Fitting a nanobody to an acidic face of a SAM domain

A carboxylate is comfortable in water, and a binder that covers one must compensate for the water it displaces. That is the problem posed by this site on a SAM domain-containing protein from Emiliania huxleyi, where helices and loops present several aspartates and a glutamate among tyrosines and small residues. All structures and binding effects here are computed estimates, and none has been measured.

Target sequence: MSGDSTAAATPLSAVVHFLVDRCEINEEDAAQYAAALCTDGYDTLASLCDVEESDWDGYEIKKGHLKRIKLTTAKCRT

Starting nanobody: DVQLQESGGGLVQAGGSLRLSCAASGSTSSILAMGWWRQAPGKEREFVARITRNGAPYLADSVKGRFTISIDSAENTLALQMNRLKPEDTAVYYCFARNSKVYWGQGTQVTVSS

Modelled complex:
Amino acid sequence: MSGDSTAAATPLSAVVHFLVDRCEINEEDAAQYAAALCTDGYDTLASLCDVEESDWDGYEIKKGHLKRIKLTTAKCRT
Amino acid sequence: DVQLQESGGGLVQAGGSLRLSCAASGSTSSILAMGWWRQAPGKEREFVARITRNGAPYLADSVKGRFTISIDSAENTLALQMNRLKPEDTAVYYCFARNSKVYWGQGTQVTVSS
Repeated sequence: MSGDSTAAATPLSAVVHFLVDRCEINEEDAAQYAAALCTDGYDTLASLCDVEESDWDGYEIKKGHLKRIKLTTAKCRT
Repeated sequence: DVQLQESGGGLVQAGGSLRLSCAASGSTSSILAMGWWRQAPGKEREFVARITRNGAPYLADSVKGRFTISIDSAENTLALQMNRLKPEDTAVYYCFARNSKVYWGQGTQVTVSS
């Protein structure tokens, strides 16, 4: 089981997929960002909409990537 | 490398309060957030609360209004004030600290009797 990938089918993999597909972030950076977000309880796409504007600074996310994430998640708060 | 030591767990009656502490040592200057997860018997781990280096708290819906997370500005000592405890809060509580990596404590048992 240790060679796990998508079989551990998890909130983590859902967040990575969102970052790669919707935010067009490379897989390596997306995995790092997703791990931190999930640790903080943002482990579903719905919960990503809960991240406060001022809280994003607490993640080591590259500025260009962060812009794309914020743009994509802003639509779920209307 | 960060080491975490939890304390403050124990047995308490429903409606009571406990305060958990988590002391961080080692390479703590790079820590961006600290928080708590818990795992009840027979259940998956669940997020409880996190606080960022800037003091921004985020709590799970199940504990909002009852739990308060804080960090001692003197140092890297995280606290979780748990009020109006319910039997469903019974779990092992794990402290975490993160930057690009996540560090975990060994856990402290909280038992709430009804």

Numbering runs sequentially along each chain, without an antibody scheme. Target residues are always labelled as such; all others belong to the binder. At the start, Arg50 in the CDR2 loop and Arg98 in CDR3 both form salt bridges with target Asp40, while Trp37, Phe96 and Val102 gather around target Thr39. Each step mutates the best design so far.

Step 1. With Leu32 to Tyr and Tyr58 to Thr, is the nanobody predicted to hold the target more tightly? Result: Seemingly not; its grip loosens greatly. Leu32 in CDR1 lay against target Glu60, and Tyr58 in CDR2 covered target Gly41, Tyr42 and Asp50. The variant has no reliable pose. Threonine may be too short to replace the ring, but either mutation could be responsible.

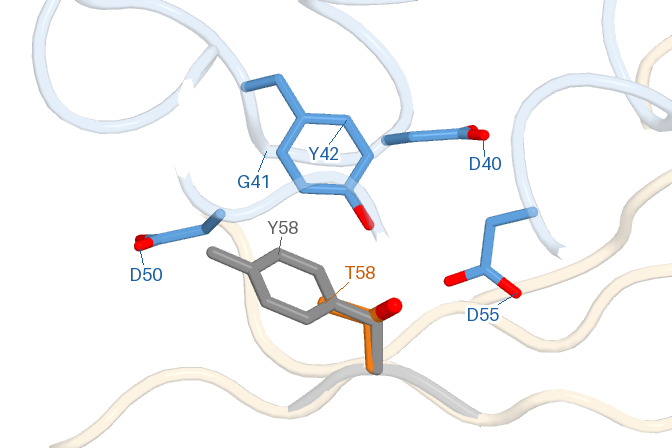
Tyr58 to Thr, overlaid on the earlier pose near target Gly41, Tyr42 and Asp50, with the old side chain gray, the new one orange and target residues blue. These views use one predicted model apiece and draw its polar contacts as dashes; some don't hold up in repeat predictions, and the text doesn't count them.

Step 2. Would Ala56 to Ser and Arg98 to Phe change predicted binding? Result: Yes, it becomes far weaker, with no dependable pose. Ala56 only grazed target Asp55. Arg98, besides pairing with target Asp40, hydrogen-bonded to the target's Gly58 backbone and lay against its Ala36, Thr39 and Tyr59. Phenylalanine can make neither polar interaction, a likely cause of the loss.

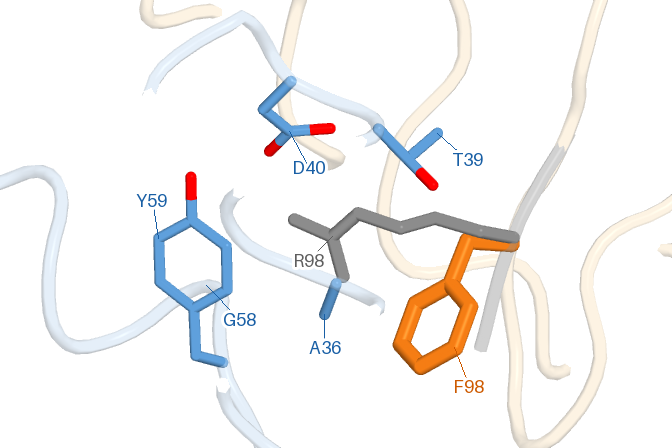
Arg98 to Phe, overlaid on the earlier pose near target Asp40, Gly58 and Tyr59.

Step 3. How does a variant with Ala33 to Ser and Asn54 to Lys compare with the best design so far? Result: It is predicted to bind more tightly. In CDR1, Ser33 turns a glancing contact with target Asp40 into a hydrogen bond. In CDR2, Lys54 forms a salt bridge with target Asp57, where asparagine had no steady partner. Both suit an acidic surface, and both are kept.

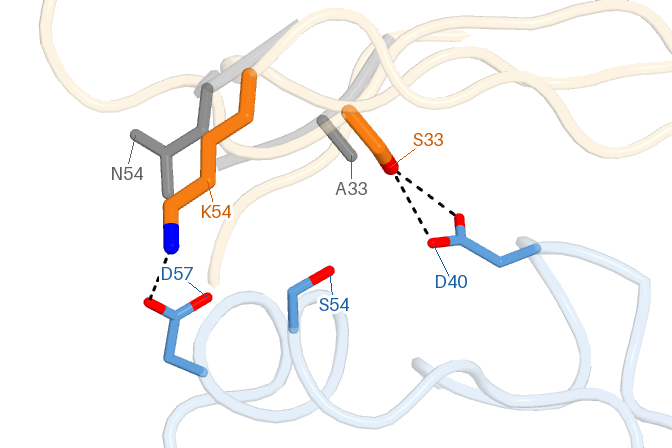
Asn54 to Lys and Ala33 to Ser, with target Asp40, Ser54 and Asp57.

Step 4. Do Ala56 to Ser and Val102 to Ile together outperform the best design so far? Result: Yes, modelled binding improves. Ser56 gives target Asp55 a hydrogen bond that alanine could not, and the slightly larger Ile102 maintains the packing on target Thr39. Both are carried forward. Serine's presence here also points to Phe98 as the trouble in step 2.

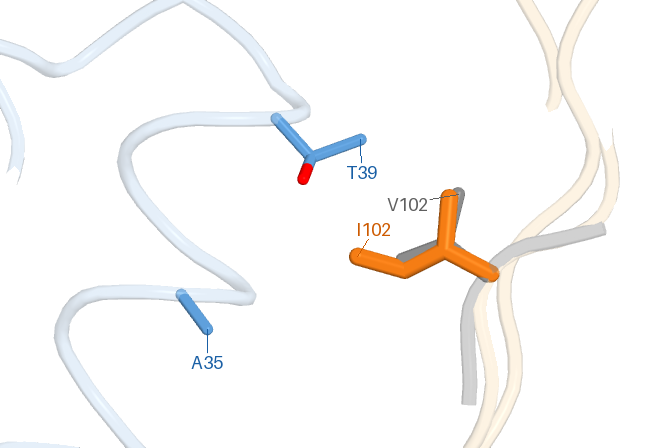
Val102 to Ile, with target Ala35 and Thr39.

Step 5. After Ser56 to Asn and Phe96 to Ala, is the binder expected to hold on as well as before? Result: No, far less well, and its placement becomes uncertain. Ser56 bonded to target Asp55, and Phe96 in CDR3 rested on target Thr39. Alanine probably leaves a gap there, while asparagine may not reproduce serine's geometry.

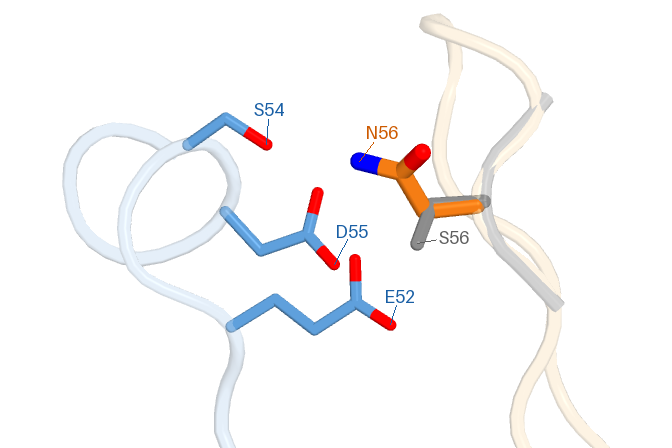
Ser56 to Asn, overlaid on the earlier pose near target Glu52, Ser54 and Asp55.

Step 6. Do Arg98 to Tyr and Ile102 to Lys improve predicted binding? Result: No, it is much worse, and no convincing pose emerges. Tyrosine cannot replace the salt bridge to target Asp40, and lysine puts a charge where isoleucine packed on target Thr39. Moving the positive charge along CDR3 apparently does not preserve its value.

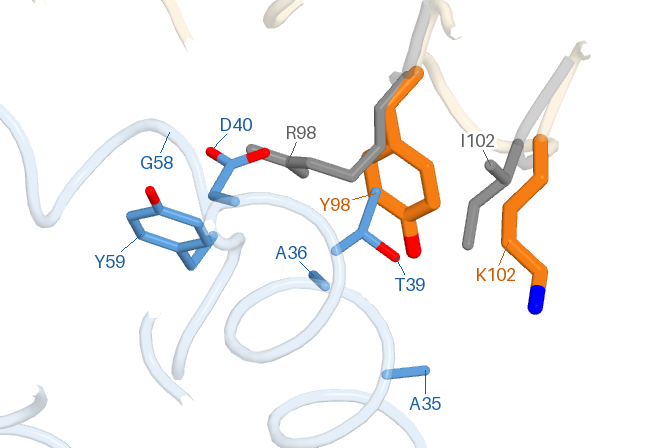
Arg98 to Tyr and Ile102 to Lys, overlaid on the earlier pose near target Thr39 and Asp40.

Step 7. Do Lys54 to Gly and Tyr58 to Lys tighten the modelled grip? Result: Seemingly not; it stays similar, and neither is kept. Lys54 only brushes target Ser54 in the current best model, so glycine may give up little. Lys58 still packs on target Gly41 and Tyr42, but loses the tyrosine's contact with target Asp50, by now including a hydrogen bond, and forms no salt bridge.

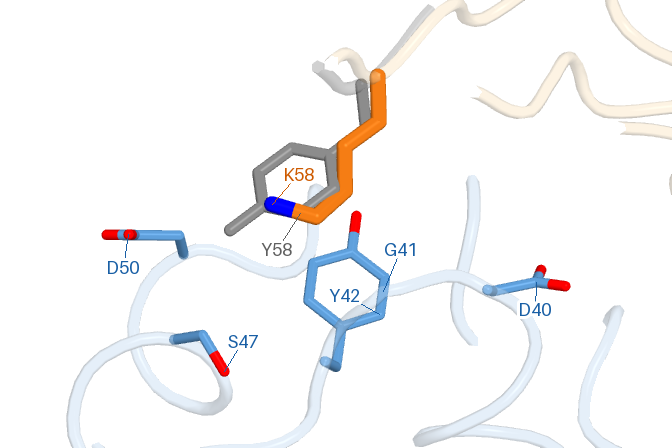
Tyr58 to Lys, with target Gly41, Tyr42 and Asp50.

Step 8. Would Ser56 to Arg and Tyr58 to Val alter the expected binding? Result: Yes, it weakens. Arg56 replaces serine's hydrogen bond to target Asp55 with a salt bridge, and also reaches target Tyr42 and Glu52. Val58, however, loses target Gly41 and Asp50 and scarcely meets target Tyr42. That loss plausibly outweighs the new charge pair.

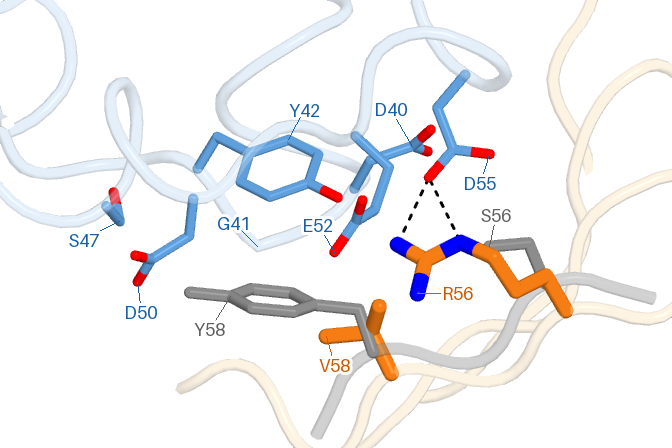
Ser56 to Arg and Tyr58 to Val, with target Tyr42, Asp50, Glu52 and Asp55.

Step 9. How does the design fare with Ser33 to Val and Tyr58 to Leu? Result: It is predicted to bind far more weakly. Val33 cannot hydrogen-bond to target Asp40, and Leu58 retains only the packing on target Tyr42. Arg50 also loses its salt bridge to target Asp40 and its packing on target Tyr42, and Arg98 slips off target Thr39. Removing the two hydroxyl-bearing side chains seems to unsettle their neighbours.

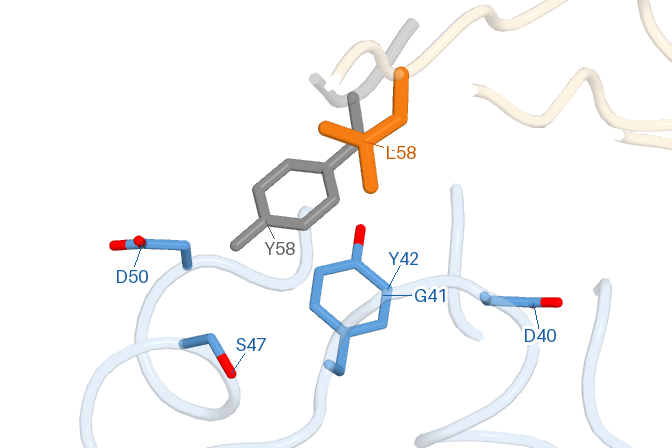
Tyr58 to Leu, with target Gly41, Tyr42 and Asp50.

Step 10. Does combining Ser29 to Gly, Arg53 to Ser and Tyr58 to Arg beat the best design so far? Result: Yes, predicted binding is stronger, and all three are kept. Arg58 still packs on target Tyr42, adds a hydrogen bond to the target's Gly41 backbone, and trades the hydrogen bond to target Asp50 for a salt bridge. Its broad guanidinium group may span partners that lysine could not. Elsewhere, Ile102 gains target Ala35 while Arg50 stops packing on target Tyr42. Positions 29 and 53 make no steady contact before or after, though indirect contributions remain possible.

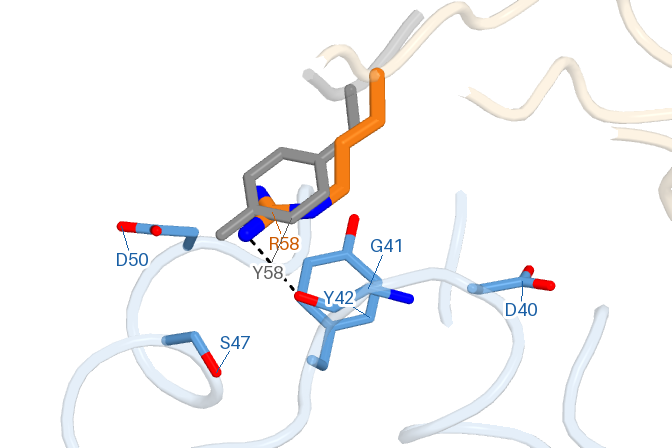
Tyr58 to Arg, with target Gly41, Tyr42 and Asp50.

Step 11. With Phe96 to Glu and Arg98 to Leu, does the modelled hold survive? Result: No, it is much poorer, with no settled pose. Glutamate replaces the ring on target Thr39, and leucine removes a charged partner of target Asp40. Both make CDR3 more negative, which probably suits this acidic patch badly.

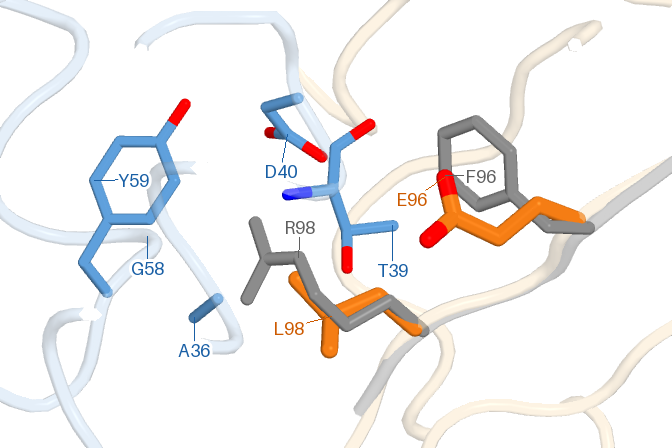
Arg98 to Leu and Phe96 to Glu, overlaid on the earlier pose near target Thr39 and Asp40.

Step 12. Do Arg98 to Gly and Ile102 to Leu raise predicted affinity? Result: No, it falls steeply, and the binder cannot be placed reliably. Glycine removes the whole side chain that reached target Asp40, Gly58 and Tyr59. Leucine merely shifts the branching beside target Ala35 and Thr39, so the arginine is the likelier loss.

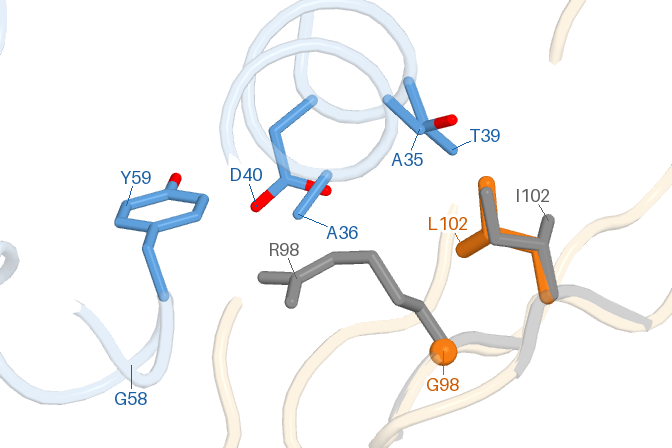
Arg98 to Gly and Ile102 to Leu, overlaid on the earlier pose near target Ala35, Thr39 and Asp40.

Step 13. Do Phe96 to Trp and Asn99 to Val give a firmer predicted grip? Result: Seemingly not; it loosens greatly. Trp96 keeps the contact with target Thr39 and extends to target Asp40, while Val99 loses only a faint touch on target Glu60. These contacts do not explain so large a drop.

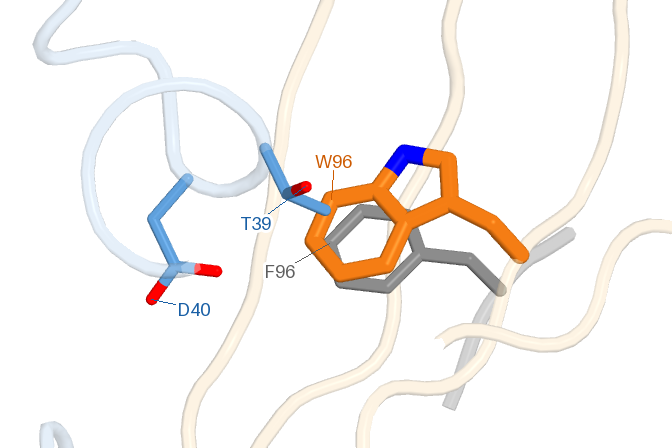
Phe96 to Trp, with target Thr39 and Asp40.

Step 14. Would Leu32 to Glu and Arg58 to Thr make a difference to computed binding? Result: Yes, it is far weaker, and no trustworthy pose remains. Glu32 puts a negative charge where leucine met target Glu60, inviting repulsion. Thr58 is uncharged and probably too short to link target Gly41, Tyr42 and Asp50 as arginine did.

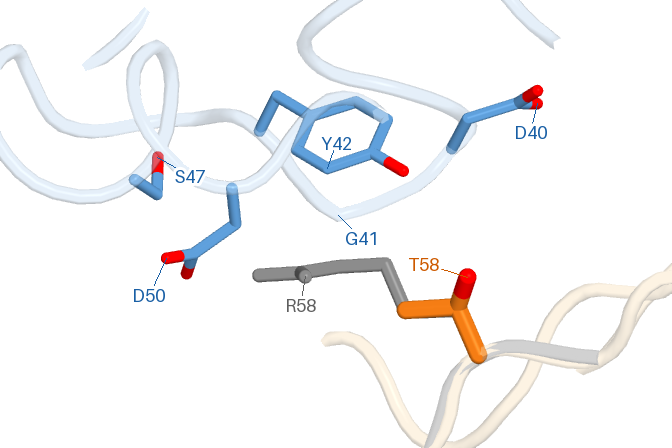
Arg58 to Thr, overlaid on the earlier pose near target Gly41, Tyr42 and Asp50.

Step 15. How do Leu32 to Ala, Ser33 to Leu and Arg58 to Tyr compare with the best design so far? Result: The variant is expected to bind much more weakly, and its pose is unresolved. Tyrosine gives up the salt bridge to target Asp50 but served in earlier designs, so suspicion falls on CDR1. There, alanine offers target Glu60 less surface, and leucine replaces the hydroxyl beside target Asp40 with nonpolar bulk.

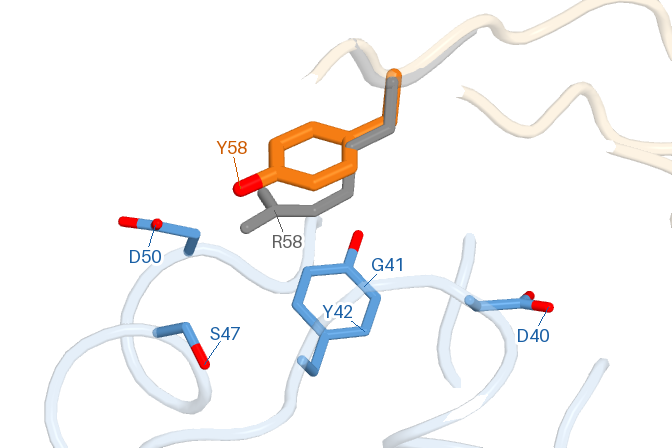
Arg58 to Tyr, overlaid on the earlier pose near target Gly41, Tyr42 and Asp50.

Step 16. Do Leu32 to Val, Ser56 to Asn and Phe96 to Lys outperform the best design so far? Result: No, predicted binding falls far short. Lys96 swaps ring packing for hydrogen bonds to target Thr39 and a salt bridge to target Asp40, but the pose shifts. Val32 moves from target Glu60 to target Asp55, Gly58 and Tyr59, and Asn56 loses the bond to target Asp55. Arg50 loses its bonds to target Tyr42 and Asp55, and Phe47 leaves target Asp40. The new contacts apparently cannot repay those losses.

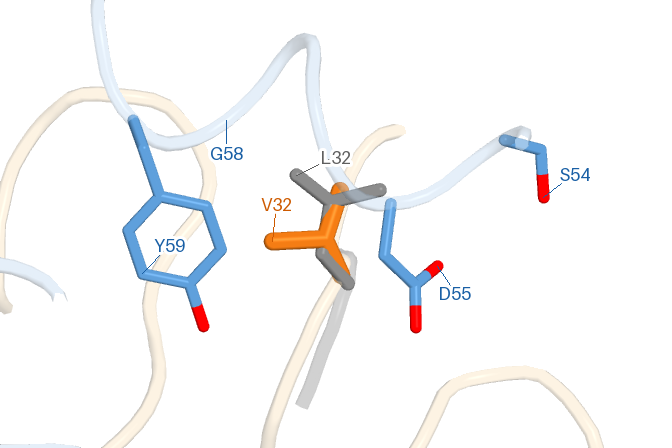
Leu32 to Val, with the old binder overlaid on the new pose near target Asp55, Gly58 and Tyr59.

Step 17. After Arg58 to Asn and Ile102 to Leu, is the target predicted to be held as well as before? Result: No, far less well, with no clear pose. Asparagine is polar but lacks the length and charge that arginine brought to target Asp50. Leucine may also fit target Ala35 and Thr39 less well than isoleucine; the two effects cannot be separated.

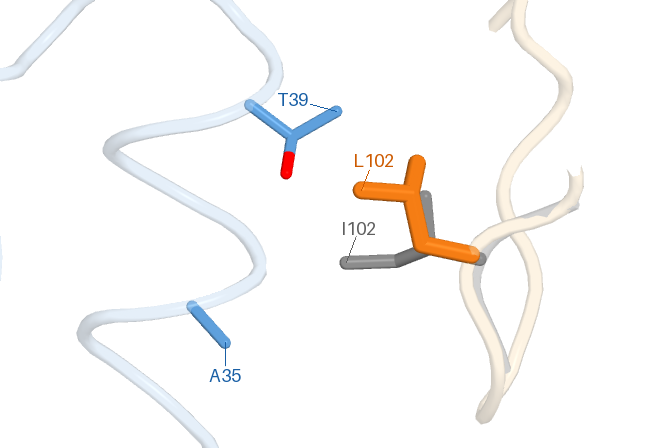
Ile102 to Leu, overlaid on the earlier pose near target Ala35 and Thr39.

Step 18. Do Leu32 to Tyr and Arg98 to Ile strengthen modelled binding? Result: No, it is far worse, and the complex has no reliable arrangement. Isoleucine offers packing but cannot bond to target Asp40 or the target's Gly58 backbone, and tyrosine may crowd the spot where leucine met target Glu60.

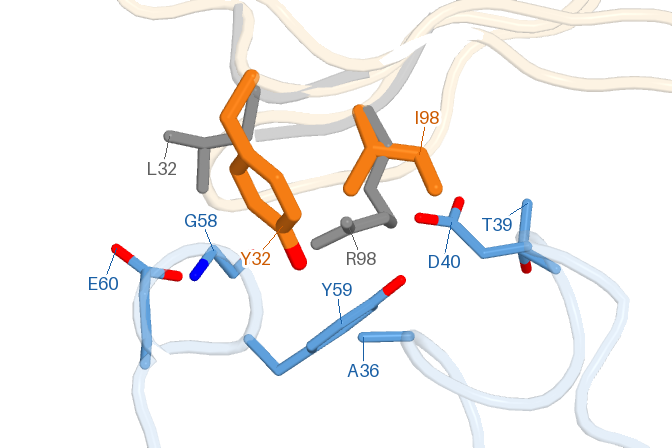
Arg98 to Ile and Leu32 to Tyr, overlaid on the earlier pose near target Asp40, Gly58 and Glu60.

The best design overall comes from step 10 and includes the mutations of steps 3 and 4. It is predicted to bind far better than the start, with moderate confidence in its interface.

Final sequence: DVQLQESGGGLVQAGGSLRLSCAASGSTGSILSMGWWRQAPGKEREFVARITSKGSPRLADSVKGRFTISIDSAENTLALQMNRLKPEDTAVYYCFARNSKIYWGQGTQVTVSS

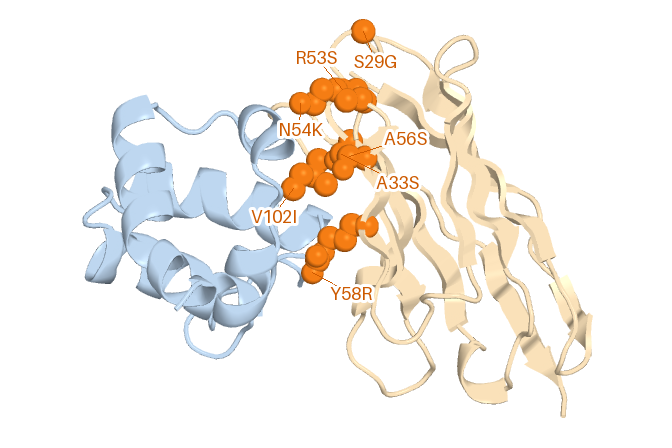
The final complex, with the target pale blue, the binder pale orange and side chains that differ from the start as orange spheres.

What does this target want? The predictions favor well-placed partners for its carboxylates: Arg98 and Arg50 at target Asp40, with Arg50 also reaching target Asp55, and Arg58 spanning target Gly41, Tyr42 and Asp50. Small hydroxyl groups at Ser33 and Ser56 complete the bonding to target Asp40 and Asp55. Lys54 can pair with target Asp57 but seems less essential.

Around target Thr39 they favor close nonpolar packing from Phe96 and Ile102. Leu32 rests on target Glu60, and the framework's Trp37 and Phe47, untested like Arg50, cover target Thr39 to Gly41.

The predictions argue against replacing Arg98, Phe96 or Leu32, putting short or purely nonpolar side chains at 58, placing nonpolar bulk at 33, or adding acidic residues to the interface. Because mutations always came in groups, each preference is an inference, but an added salt bridge appears to help only when the surrounding contacts are preserved.